Student: The target is a DUF302 domain-containing protein from Campylobacter: MKKIFILALFTCLAFSSSNLIKLQTNLSVDETTKKALEILKSKELKVFDVIQHSKLAKDVGLDMSDTTVIIFGSPKVGTLLMQCSNEIALELPLKFLIYKNQDKTILAYEDIKQTAKRYNAQDCNIVSKISEVQDKLSHTITK

The starting minibinder is: QEEEEESEEELDKLDKEAQKRIKKIGRKFLKEQFEKNGKVINFQEFFEGGEKAAEENGVPEKDMLFYVMLAESIYEKFVAEVQ

Folding the sequences together gives this model.
């Protein structure tokens, strides 16, 4: 009698679930980046860096879809968050990811509430306040 | 289409007005504390006290996010003014 091992192919395949909030815009990646920088400046937030990944890739002879990261925040407000958890500093400053997905531009970020859960900082009073800032900024940029 | 566009312009105007109000309240709070104490309070004391001052002055909850955005700038501008 033949024992059929149903090799249940263990789909321990990580379904890669994104924790990112994603908003679409009709602007190009470069236009969205420019608008984001203007809005961040108008809100008197610091822009620490702009990393144009796709341009850096081109500089080393590789191709990828348009992809830019804006690194921004408030050092003093960020300190209030890091007082709750030193380890959350690994995730700071805040970032907006702006990238081309097919014919659409996406602005994406992780809600700081989700970030804080990973660092057991979800009860820090500033977390919900920063989350509201992220929501307002992202919608202002992509409208 | 026209109504939607006018609504967006009105919302942008309201956001700018909220930011202007929050800047005035925050600066006034810092000035009052400076006059009382003879020195500028630290940022954490400002952040908590200025937030309460905005709420007591009738800033709606929906606009308090602008306080979070602007707090550092308000504080640093005040420090620069009194040096």
């Amino acid at each position: 009698m033949k024992k059929i091992f149903i090799l249940a192919l263990f789909t321990c395949l990580a379904f890669s679930s994104s924790n990112l909030i994603k908003l679409q815009t009709n602007l190009s990646v470069d236009e969205t980046t420019k608008k984001a920088l203007e809005i961040l400046k108008s809100k008197e937030l610091k822009v620490f860096d702009v990393i144009q990944h796709s341009k850096l890739a081109k500089d080393v002879g590789l191709d990828m879809s348009d992809t830019t990261v804006i690194i921004f925040g408030s050092p003093k407000v960020g300190t209030l968050l890091m007082q709750c958890s030193n380890e959350i500093a690994l995730e700071l400053p805040l970032k907006f990811l702006i990238y081309k997905n097919q014919d659409k531009t996406i602005l994406a970020y992780e809600d700081i509430k989700q970030t804080a859960k990973r660092y057991n900082a979800q009860d820090c009073n500033i977390v919900s306040k920063i989350s509201e800032v992220q929501d307002k900024l992202s919608h202002t940029i992509t409208k | 289409q026209e109504e939607e566009e006018e609504s967006e312009e009105e919302l942008d105007k309201l956001d700018k007005e909220a930011q202007k109000r929050i800047k005035k309240i925050g600066r006034k709070f810092l000035k009052e504390q400076f006059e009382k104490n003879g020195k500028v309070i630290n940022f954490q004391e400002f952040f908590e006290g200025g937030e309460k001052a905005a709420e007591e002055n009738g800033v709606p909850e929906k606009d308090m996010l602008f306080y979070v955005m602007l707090a550092e700038s308000i504080y640093e501008k005040f420090v620069a003014e009194v040096q």

Tutor: Every structure and outcome here is a computed prediction, with nothing measured in a lab.

Student: What does the first step, D15S/F47N/E72D, do to the binder?

Tutor: Computed binding drops sharply. Originally, D15 forms a salt bridge with target K136, F47 rests against target L80 and I126, and E72 hydrogen-bonds to the target's S74 and K76 backbone. The variant cannot be placed reliably, and no single replacement can be blamed.

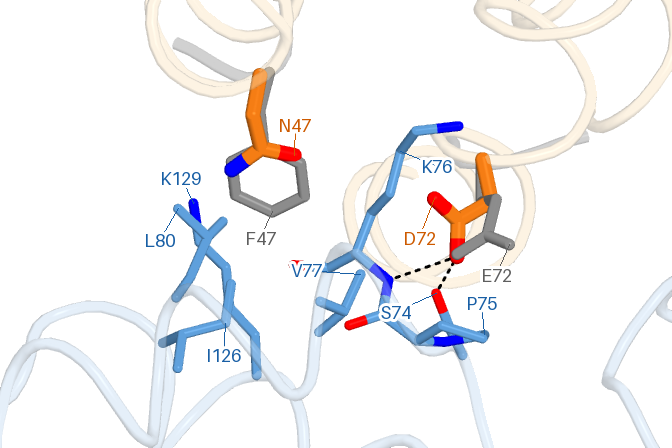
E72D and F47N near target S74, K76, L80 and I126, with old side chains gray, new ones orange and target residues blue. Dashes in these pictures mark polar contacts in a single prediction; the description keeps to bonds found in a majority of the models.

Student: And E72Y alone?

Tutor: It ranks far worse than the start, again without a dependable pose. A bulky, neutral ring probably cannot reproduce glutamate's hydrogen bonds.

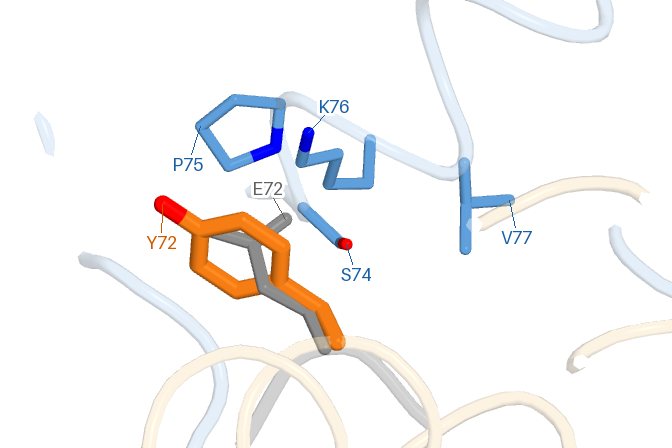
E72Y beside target S74, P75 and K76.

Student: What about L65V?

Tutor: Predicted binding is improved, making this the current lead. Leucine touches only target K136, while valine also meets target E132 and V133. The shorter, branched side chain seems to fit more snugly against that helix.

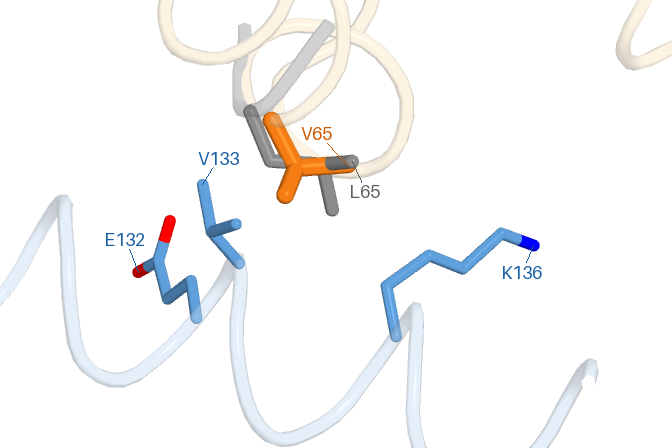
L65V with target E132, V133 and K136.

Student: How does V65L/K77E/A80K fare?

Tutor: It ranks worse than the current lead. Leucine gives up valine's extra contacts, and K77E turns a salt bridge with target E44 into a meeting of negative charges. Both plausibly hurt. Binder position 80 has no lasting contact either way.

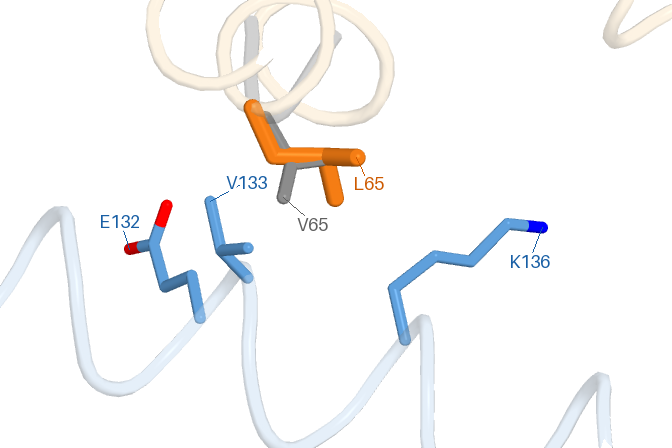
V65L against target E132, V133 and K136.

Student: And F43A/E61I/E76S?

Tutor: By the model, it is far less likely to bind. No trustworthy pose emerges. Alanine removes the ring lying against target K76, V77 and L80, and serine shortens another neighbor of target K76. Binder E61 has no stable contact to lose, so I suspect the other two replacements.

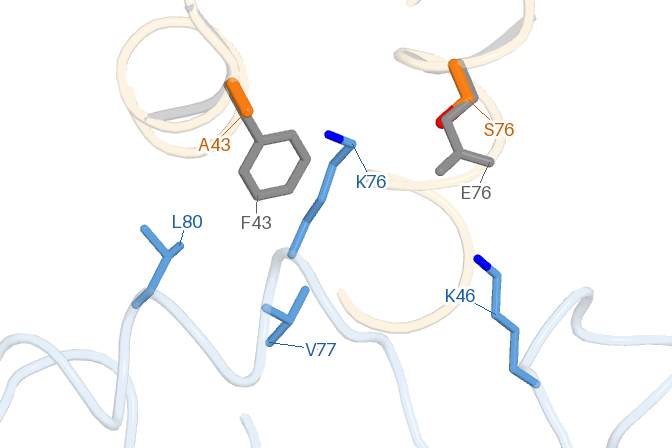
F43A and E76S laid onto the earlier design's pose, near target K76, V77 and L80.

Student: What happens with M69V/L70I/K77E?

Tutor: Computed binding falls steeply. Methionine spans target K43, V133, K136 and L137; valine loses the last two, though it picks up target L45. Isoleucine leaves target E44 and only grazes target K43, while binder E77 again faces a like charge. Lost reach and repulsion may add up.

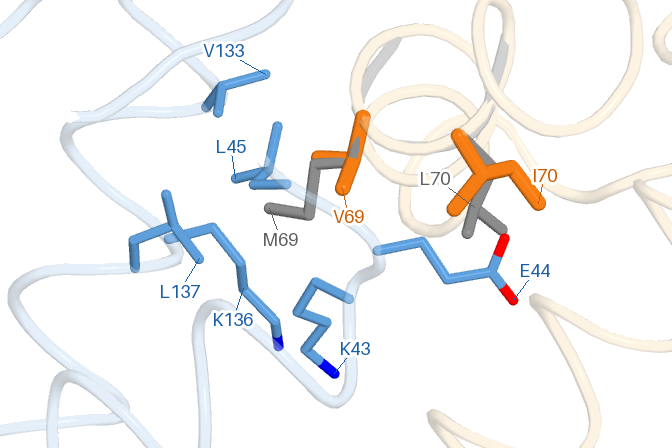
M69V and L70I among target K43, E44, V133 and L137.

Student: What does E72R do?

Tutor: It is predicted to weaken binding greatly. The binder adopts a different pose, with arginine salt-bridging to target D49. A long, positive side chain presumably suits the original site beside target K76 poorly.

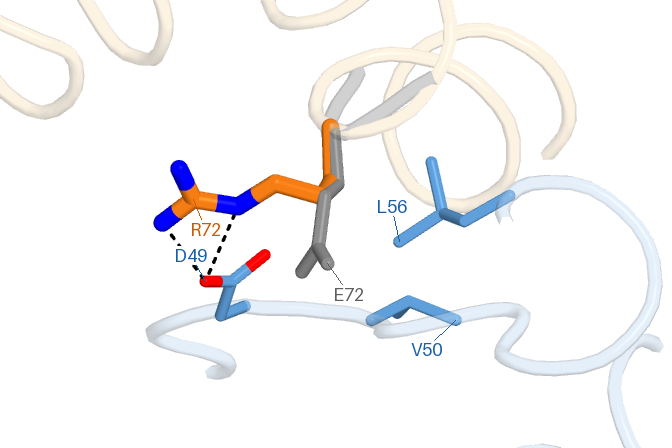
E72R near target D49, V50 and L56, with the old binder laid onto the new pose.

Student: And Q19M/E76D?

Tutor: Computed binding goes up, and both replacements join the current lead. Methionine lies against target K43 as glutamine did, perhaps better matching the lysine's hydrocarbon stem. Aspartate turns simple contact with target K76 into a salt bridge, and binder M69 gains target L45. Either replacement could be responsible.

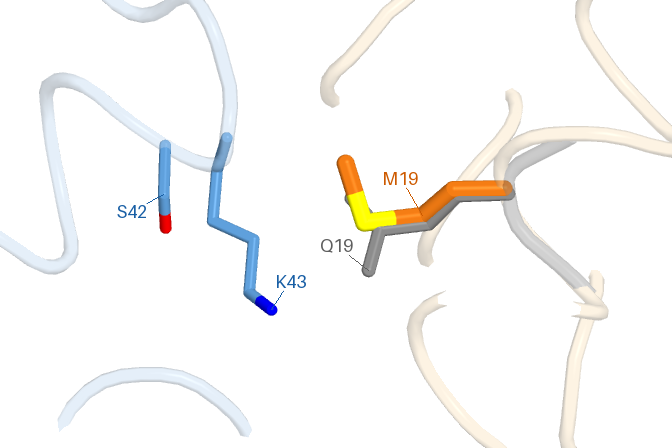
Q19M beside target S42 and K43.

Student: How about E8D/F66E?

Tutor: Predicted binding is essentially unchanged, so neither is kept. Binder position 8 trades a faint contact with target K35 for one with target K143. F66E exchanges packing against target K136 for a salt bridge to target K43, which binder D15 now also pairs with, while binder M69 loses target K136. Gains and losses may cancel.

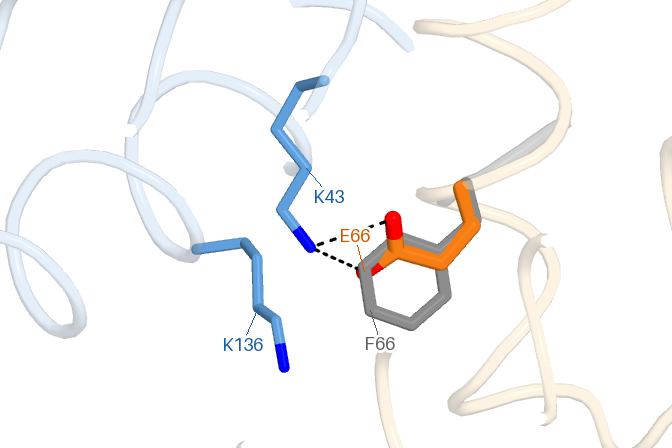
F66E with target K43 and K136.

Student: What comes of D15Y/Q44H?

Tutor: It ranks about level, and the current lead stays. Tyrosine gives up the salt bridge to target K136 and merely brushes the surface, while histidine keeps glutamine's contact with target L80. That bridge appears dispensable here.

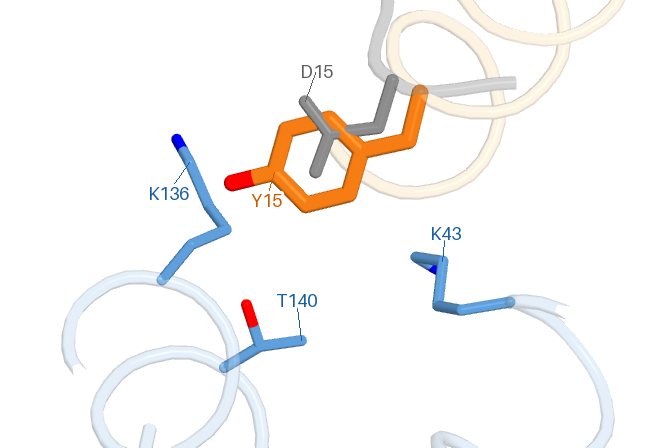
D15Y near target K43, K136 and T140.

Student: And E6L/L11E/Y67F?

Tutor: This step is predicted to strengthen binding, and all three carry forward. Binder L11 only skims target K143, whereas glutamate forms salt bridges with both it and target K136. Binder position 6 gains a backbone hydrogen bond to target K143, and binder E51 settles against target K129. Neither ring at position 67 makes steady contact. Pairing an acid with two lysines plausibly helps, but its effect isn't isolated.

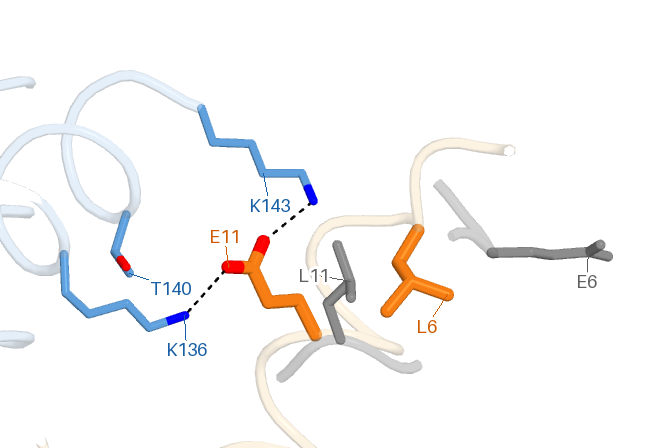
L11E and E6L by target K136, T140 and K143.

Student: What about E72L?

Tutor: Predicted binding is reduced. Leucine still lies against target K46, S74, P75 and K76, but loses glutamate's hydrogen bonds and the salt bridge it now makes with target K46. Binder K77 also loses its bridge to target E44. Filling this space seems insufficient without the polar bonds.

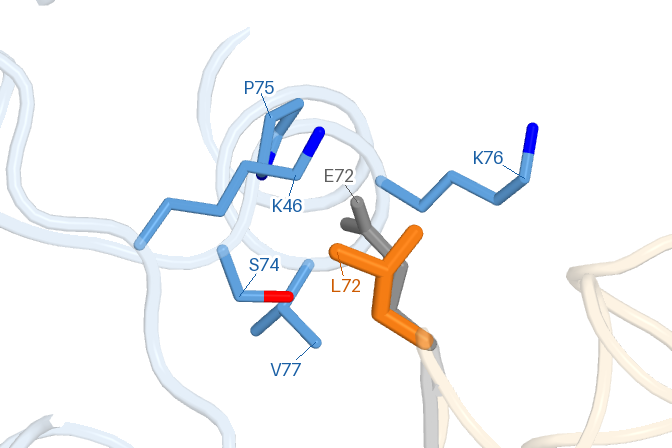
E72L among target K46, S74, P75 and K76.

Student: How does V68W compare?

Tutor: It is about as likely to bind, by the model, and isn't kept. Tryptophan retains target K129 and swaps target V133 for E132, while binder E51, F66 and M69 lose some packing. Its broad surface may offset those losses.

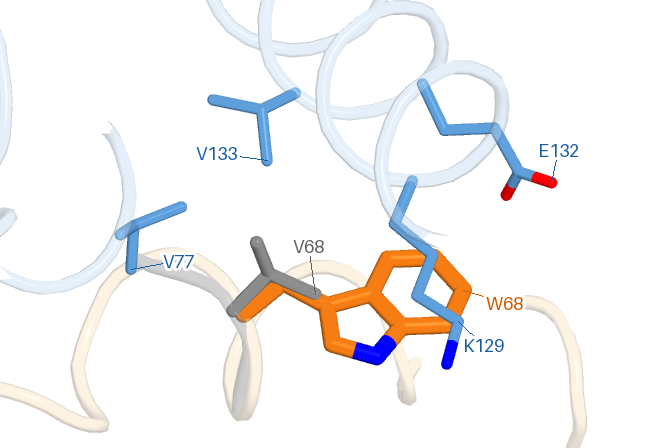
V68W near target K129, E132 and V133.

Student: And S73N?

Tutor: Computed binding holds roughly steady, so serine stays. Asparagine preserves the hydrogen bond to target E44 and adds one to its backbone. However, binder K77 loses its bridge there and binder E72 its packing against target S74, possibly evening things out.

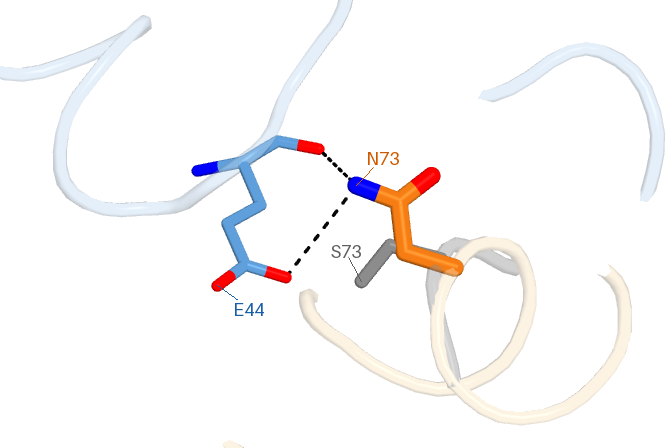
S73N beside target E44.

Student: What does V65H/V68E do?

Tutor: Computed binding goes down. Both valines touch target V133, and neither newcomer does. Target K136 also loses its bridges to binder E11 and D15 and its contact with binder F66. This hydrophobic spot probably tolerates two polar side chains poorly.

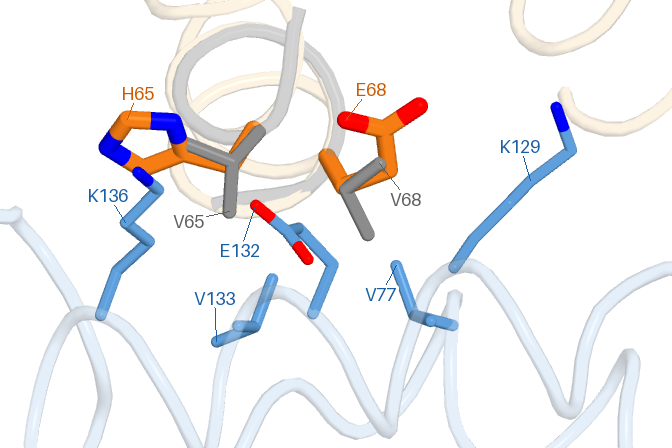
V65H and V68E facing target K129, E132, V133 and K136.

Student: And L6Y/F43D?

Tutor: The model makes it less likely to bind. Tyrosine keeps the backbone hydrogen bond to target K143. Aspartate gains a salt bridge with target K76 but abandons target V77 and L80, and binder Y75 slips off that lysine. Although binder V68 now reaches target V77, losing the ring's hydrophobic cover is the likely cost.

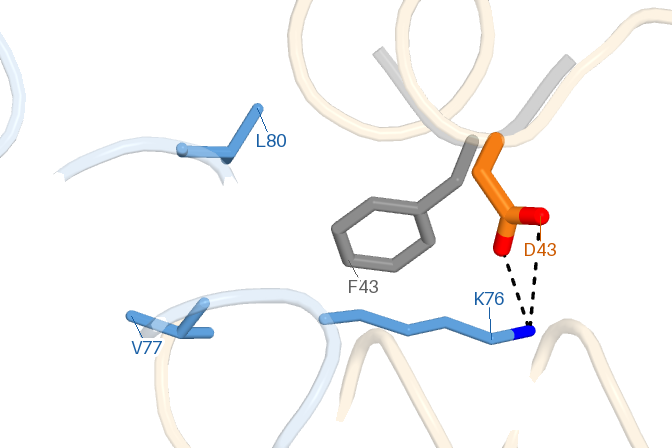
F43D with target K76, V77 and L80.

Student: What happens with E51W?

Tutor: It ranks about the same and is not adopted. Tryptophan still leans on target K129 without glutamate's salt bridge, suggesting that the charge is optional.

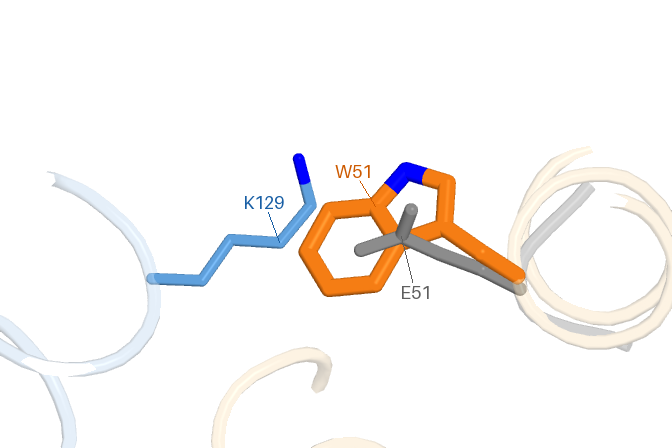
E51W beside target K129.

Student: How about L6D/L70E/D76W?

Tutor: Predicted binding is greatly reduced. L70E puts an acid beside target E44, where leucine had rested, and D76W forfeits the bridge to target K76. Binder position 6 lets go of target K143, though binder D12 pairs with it instead, and binder M69 loses target L45. Repulsion and lost pairing may both contribute.

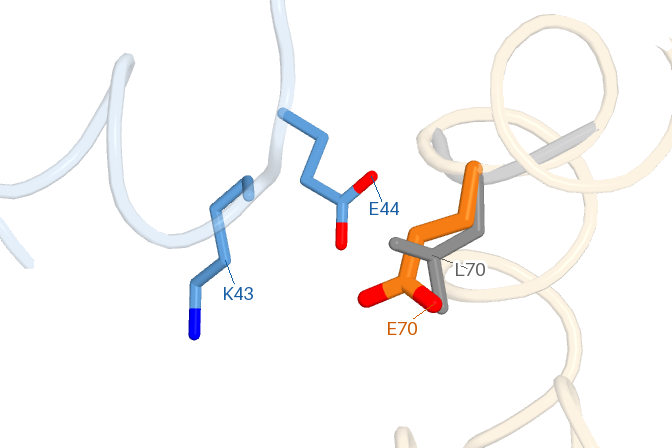
L70E near target K43 and E44.

Student: Which design ranks best overall?

Tutor: The one carrying E6L/L11E/Q19M/L65V/Y67F/E76D. It ranks far better than the start and has a confidently predicted interface: QEEEELSEEEEDKLDKEAMKRIKKIGRKFLKEQFEKNGKVINFQEFFEGGEKAAEENGVPEKDMVFFVMLAESIYDKFVAEVQ

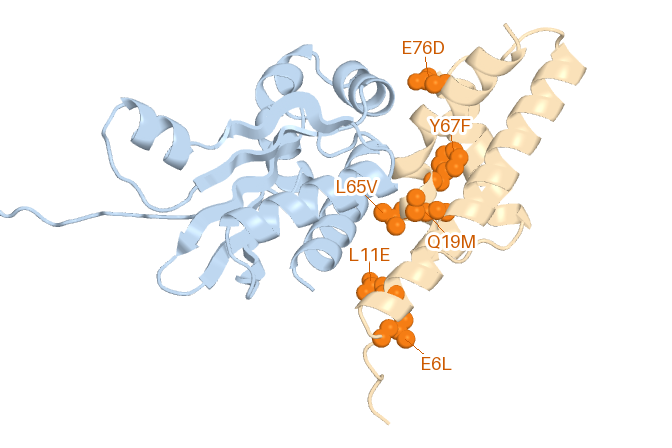
The final complex, target pale blue and binder pale orange, with side chains that differ from the start as orange spheres.

Student: So what does this target want from a binder?

Tutor: The predictions favor an interface built mainly on the binder's third helix. The clearest preferences are glutamate at 72, bonding to target K46, S74 and the K76 backbone, and compact valine at 65, against target V133.

Combined replacements give less certain support to phenylalanines at 43 and 47 over target L80, a long hydrophobic methionine at 69 reaching target L137, acids at 11 and 76 facing target lysines, and lysine at 77 beside target E44. Binder positions 15, 51, 66, 68 and 73 allow some variation.

The predictions argue against replacing binder E72, putting acids at 70 or 77 next to target E44, or making the side chains over target L80 and V133 polar where they are now hydrophobic. An added salt bridge need not repay the packing it displaces.